# Substitutions in a minibinder against YqjC

The target is the periplasmic protein YqjC from Enterobacterales, possibly a single domain of it: MTFKKTVLLAVTVASLGMMSAAANAAAVTCASKQQSIEEQIQYAQQHNNTHRVAGLQKALSEVKSNCTEAGLRADLQKDVKEKQQKVAERQQELSEAQQTGKTDKISKKEKKLVEAQDELKEAQQALGQ

The starting design is a 63-residue minibinder: DDDDDDDDLEEEAERIGRKFLRDNSLGYSKKAKKILKAFIKYYKKNGGISEDDMWKIYDEEMN

Predicted complex (target, then binder):
């Protein structure tokens, strides 16, 4: 009865702790994206991850060339709106699954709802909320 | 007795791909949609996708 199922839930909570610490720094800006990419390049170089370095260098070039604060904020606001709509969709799907009484279907929709809620939280944090 | 397994697989692949792009500050690119589709295609074909696989695909698509 007290088998390690409780421990598995605790592992999930630990993952959220990492995300919370990173997200609490500041809203995402063009400058913070550039700095984040530069830091990730340094880390990837130290670990000899050539594909990661190459991808990040391309991402850095894109940010330097194309990122504006107004455009970024509009994109982040749109993302929050889209994630809010997805959460509502998942809530409706869960409600419908609950009406069937099928436990496998209910569990599947609960997982999708949690995932959508996590994505919304990430989008809000990027916007500074 | 549900027949939505293909939808679940594609949705899981999309979730993983979108998280990768967001976590690594890669979602700004105009090619982000194309890259996400490549992640999903790879995931469905191979039964999963690693972070290294996603970096290889990203690098190739941003060529």

The site is almost entirely helical. One stretch, from target K33 to E62, mixes polar side chains with the nonpolar I37, G55, L56 and A59. Another sets L72 and L76 beside the acidic D75 and D79, and further charged residues run out to E122.

All structures and outcomes here come from a predictive model and are untested by experiment. Each step is compared with the incumbent, the best design up to that point.

## Step 1: G27E + M54F

This pair ranks higher than the start and becomes the incumbent. The starting design has no reliable placement on the target, whereas now the backbone of binder E27, in the loop after helix 1, hydrogen-bonds to target K33. Binder F54, in helix 3, makes no lasting target contact. Replacing glycine may stiffen the loop, and phenylalanine may fill out the binder's core, but their contributions cannot be separated.

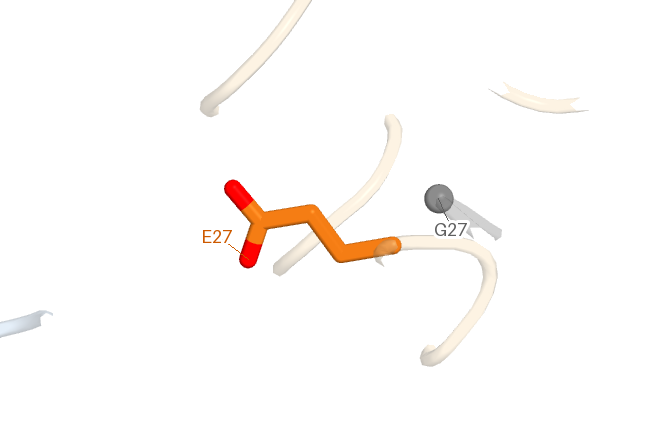
G27E, with no target residue near enough to draw; in the close-ups, old side chains are gray, new ones orange and target residues blue. These views use one predicted model apiece and draw its polar contacts as dashes; the discussion ignores those that don't recur across predictions.

## Step 2: S29V + K33L

The variant ranks far lower and is dropped. In the incumbent, binder S29 in the loop only grazes target K33 and E62, while binder K33 in helix 2 lies near the like-charged target K78. Removing that repulsion looks attractive, yet the model can no longer place the binder with confidence. Either hydrophobic replacement might disturb the loop's junction with helix 2.

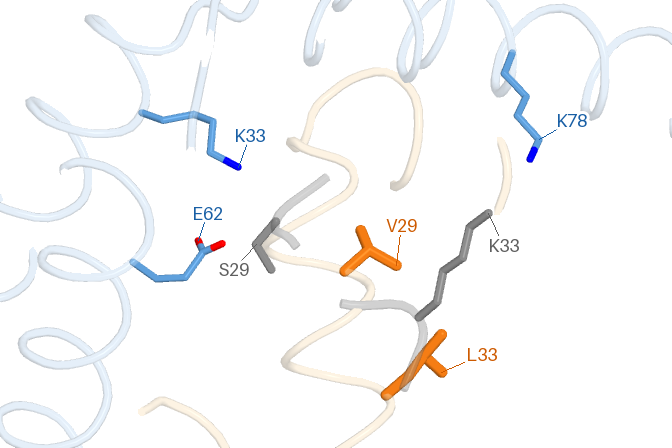
S29V + K33L laid onto the earlier design's pose, with target K33, E62 and K78.

## Step 3: D59A

D59A ranks far higher and is carried forward. Binder D59, in helix 3, forms a salt bridge with target K58; alanine gives that up and packs against the same lysine. Elsewhere, binder R15 settles against target E115 and E119, and the N24 backbone bonds to target Q40. Binder S25 loses target I37 and Q40, and L26 loses target A59.

An exposed salt bridge often gains little over solvating its partners. Alanine favors a helix and needs no water, which may let helix 3 seat better.

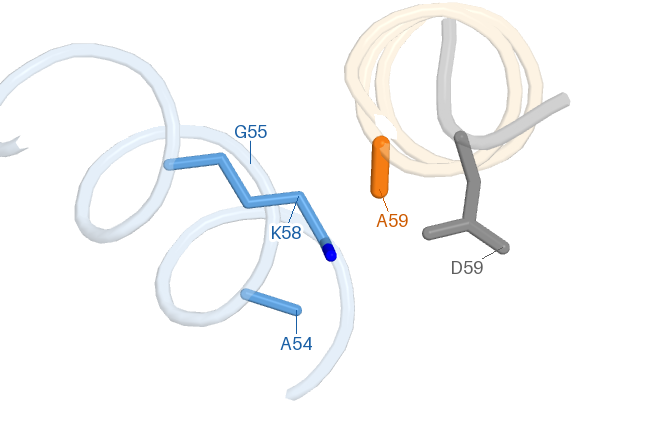
D59A beside target A54, G55 and K58.

## Step 4: Y28H

Histidine ranks lower, so tyrosine stays. Binder Y28, in the loop, lies against target L72, D75, L76 and D79 and hydrogen-bonds to D79. The smaller ring keeps most of that packing but loses D75 and the hydrogen bond, probably for lack of reach. Binder S25 regains its bond to target Q40, while binder L26 and K56 leave target I37 and H51, respectively.

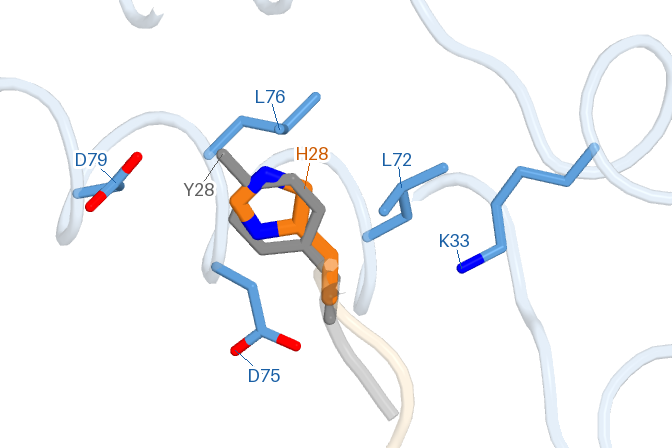
Y28H among target K33, L72, D75, L76 and D79.

## Step 5: K56S

This substitution ranks lower and is set aside. Binder K56, in helix 3, rests on target H51, which the short serine hardly reaches. Lysine's long aliphatic stem probably supplies useful packing. The loop also slips back toward its contacts before step 3, and binder N63 loses a hydrogen bond to target K58.

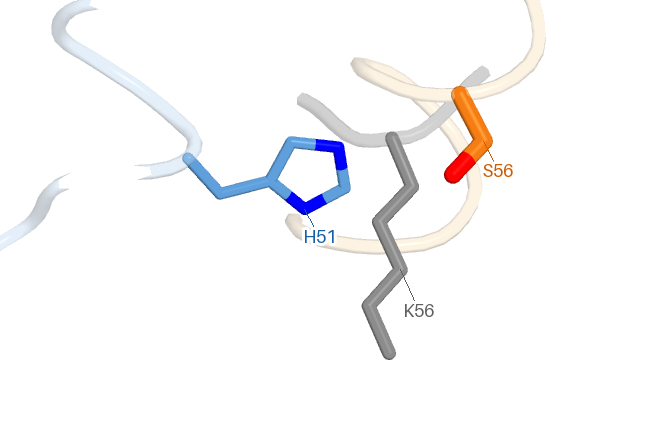
K56S next to target H51.

## Step 6: I49K

With I49K the design ranks far lower, and the incumbent stands. Neither residue at this position, in the loop before helix 3, touches the target consistently. Even so, binder R15, S25 and L26 lose contacts with target E119, K33 and I37, respectively, while D23 and S25 gain bonds to target Q40. Isoleucine may help close the binder's core, where a charge would be costly.

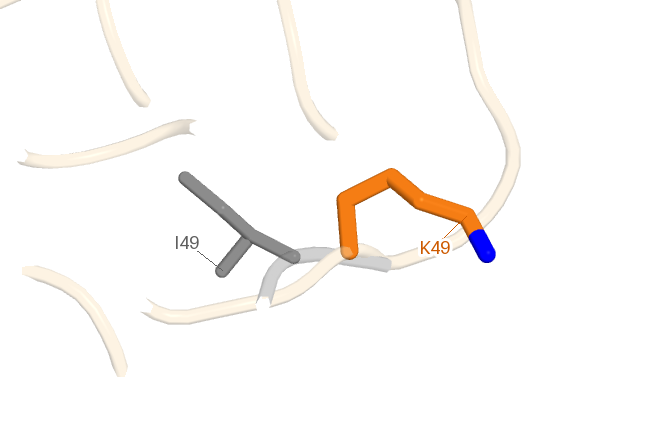
I49K, with no target residue close enough to show.

## Step 7: F20H

F20H ranks far lower and is discarded. This helix 1 position has no persistent target contact before or after, so the contacts offer no explanation. Phenylalanine may support the fold through hydrophobic packing that polar histidine cannot match.

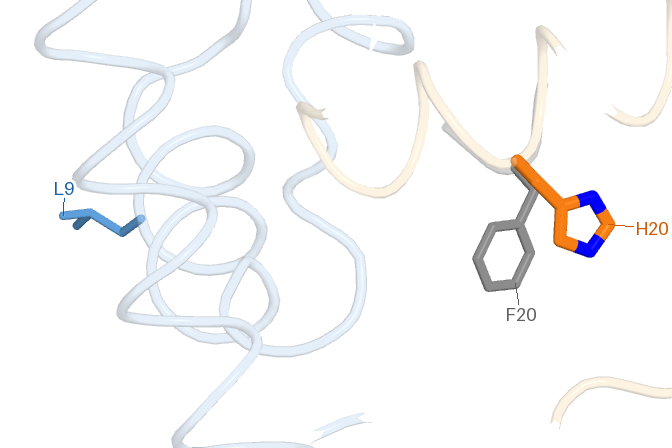
F20H with target L9.

## Step 8: D3T + A32S

Together these rank higher, giving a new incumbent. Neither binder position 3, in the acidic start of helix 1, nor position 32, in helix 2, engages the target steadily with either residue. The only contact change is that binder R15 stops packing on target E119. The gain has no evident interface explanation and cannot be assigned to either substitution.

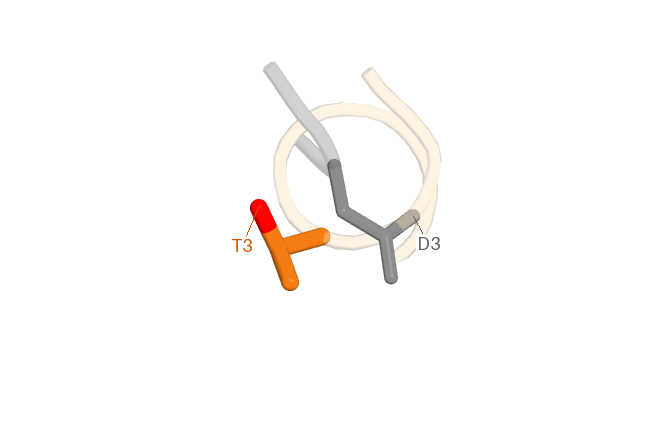
D3T, with no target residue within drawing range.

## Step 9: L26T + M62G

The pair ranks far lower and is not kept. Binder L26 in the loop packs on target I37, and M62 in helix 3 lies against target K58 and E62. Afterward the binder shifts position, threonine meets target A59 instead, and glycine holds no contact. Both substitutions remove nonpolar surface, and glycine also tends to weaken a helix, so either could be responsible.

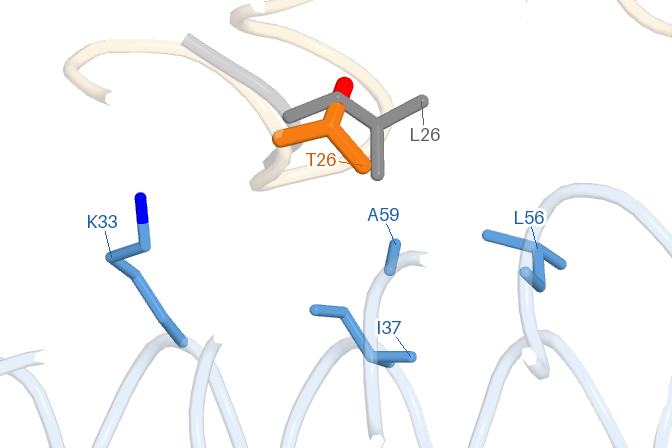
L26T with target K33, I37, L56 and A59.

## Step 10: W55F

Phenylalanine ranks far lower, leaving tryptophan in place. From helix 3, binder W55 spans target H51, R52, G55 and L56, whereas the smaller ring reaches only R52 and L56. Binder D52 also loses its packing and hydrogen bond with target H51, though N24 and S25 gain packing on target Q40 and K33. Target G55 has no side chain and probably leaves a hollow that the broad indole fills better.

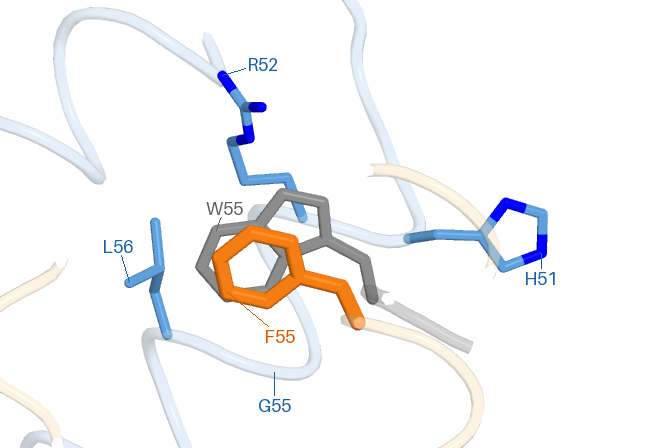
W55F against target H51, R52, G55 and L56.

## Step 11: Y28A

Alanine here ranks lower and is rejected. It merely brushes target K33, L72 and D75, giving up tyrosine's packing on L72, L76 and D79 and its hydrogen bond to D79. The backbone bond from binder S25 to target K33 goes too. As with histidine, the result suggests that this patch rewards a long ring with a polar tip.

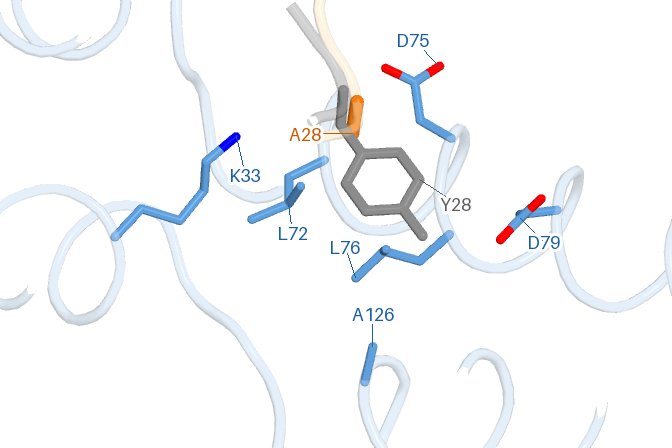
Y28A with target K33, L72, D75, L76, D79 and A126.

## Step 12: R22I + S25G

The combination ranks lower, so the incumbent holds. In helix 1, isoleucine preserves binder R22's packing on target E122 but cannot form its salt bridge. In the loop, glycine retains binder S25's backbone bond to target K33 but lacks the hydroxyl that bonds to target S36. Either polar loss could account for the decline.

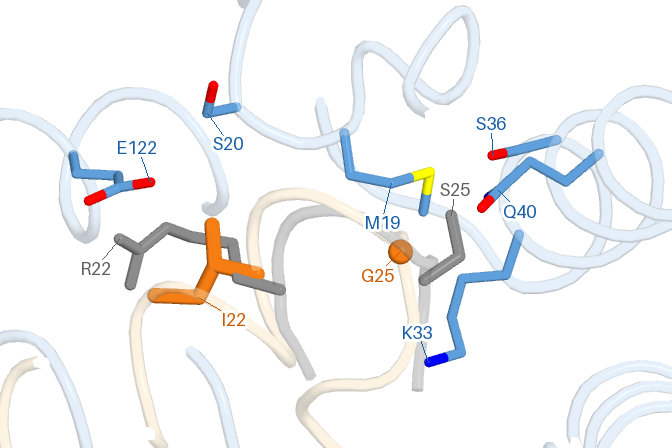
R22I + S25G with target M19, S20, K33, S36, Q40 and E122.

## Step 13: Y28R + K30R

This double substitution ranks far lower and goes no further. Binder R28 forms a salt bridge with target D79 and packs on L72 and D75, but loses tyrosine's packing on L76 and D79. Loop position 30 keeps its backbone bond to target E62, while binder S25 loses its own to target K33. The new charge pair may be a poor trade for an aromatic ring, although K30R could share the blame.

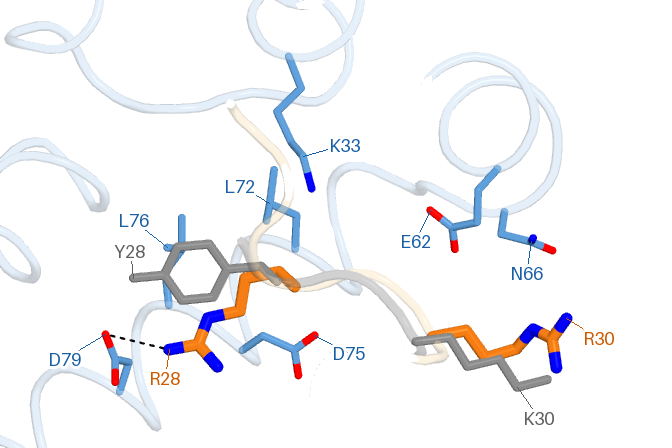
Y28R + K30R with target K33, E62, N66, L72, D75, L76 and D79.

## Step 14: S25P

Proline ranks far lower, and serine is retained. Binder S25's hydrogen bonds to target K33 and S36 give way to simple packing on K33. The binder moves: Y28 picks up target D75, but R22 loses packing on target E122, N24 its backbone bond to Q40, and L26 its contact with I37. Proline lacks both a hydroxyl and a backbone NH, and its ring probably reshapes the loop.

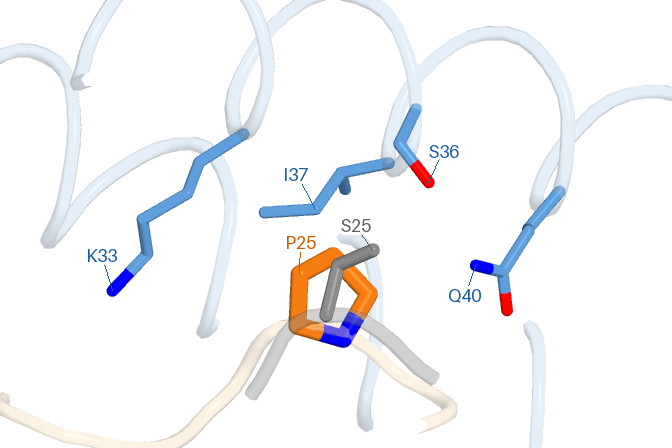
S25P with target K33, S36, I37 and Q40.

## Step 15: R22E

The charge reversal ranks far lower and is abandoned. Binder R22 packs and pairs with target E122; with glutamate, no dependable binding arrangement emerges. Repulsion between the acids is a likely cause, consistent with the milder decline of the variant carrying neutral isoleucine.

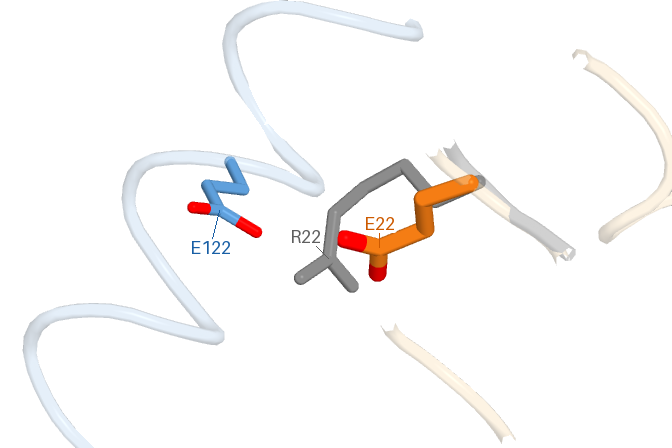
R22E laid onto the earlier design's pose, with target E122.

## Step 16: N24H + A59L

This variant ranks about level with the incumbent, which stays. At the end of helix 1, histidine keeps binder N24's backbone bond to target Q40 and trades a hydrogen bond to target R52 for another to Q40. Binder L59 packs on target A54 instead of K58, and binder D52 stops packing on target H51. Both substitutions may be tolerated, or their effects may cancel.

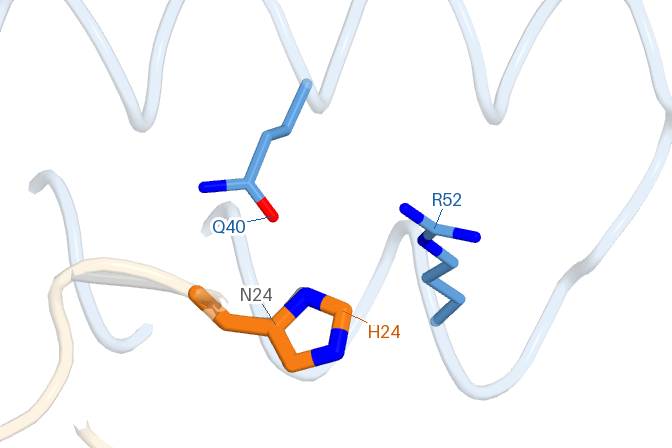
N24H with target Q40 and R52.

## The final design

The best design overall comes from step 8 and carries D3T + G27E + A32S + M54F + D59A. It ranks far higher than the start and has a confidently predicted interface.

Its sequence is: DDTDDDDDLEEEAERIGRKFLRDNSLEYSKKSKKILKAFIKYYKKNGGISEDDFWKIYAEEMN

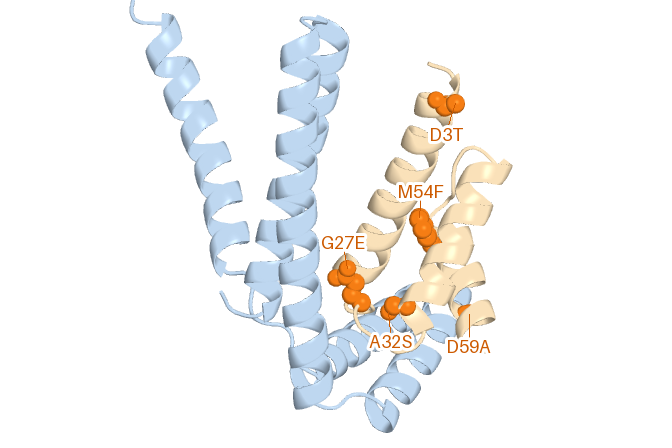
The final complex, with the target pale blue, the binder pale orange and side chains that differ from the start as orange spheres.

## What this target wants from a binder

On helix 3, the predictions favor tryptophan at binder position 55, covering target H51, R52, G55 and L56, and a long side chain at 56 against target H51. At binder 59, alanine is preferred to aspartate despite the neighboring target K58. Binder D52, Y58 and M62 extend this face, though none is tested alone.

In the loop, the predictions favor tyrosine at binder 28, whose ring covers target L72 and L76 while its hydroxyl can reach D79. They also support keeping serine at 25 for target K33 and S36 and, less certainly, leucine at 26 for target I37. Binder N24, E27 and K30 add backbone hydrogen bonds.

On helix 1, the favored charges complement the target's: binder R22 pairs with target E122, while binder D8 and E11, both untested, meet the basic group of target R90, K108 and K112.

The predictions argue against an acid at binder 22, proline at 25, smaller side chains at 28, 55 or 56, and polar replacements for F20 or I49, which seem to matter without steadily touching the target.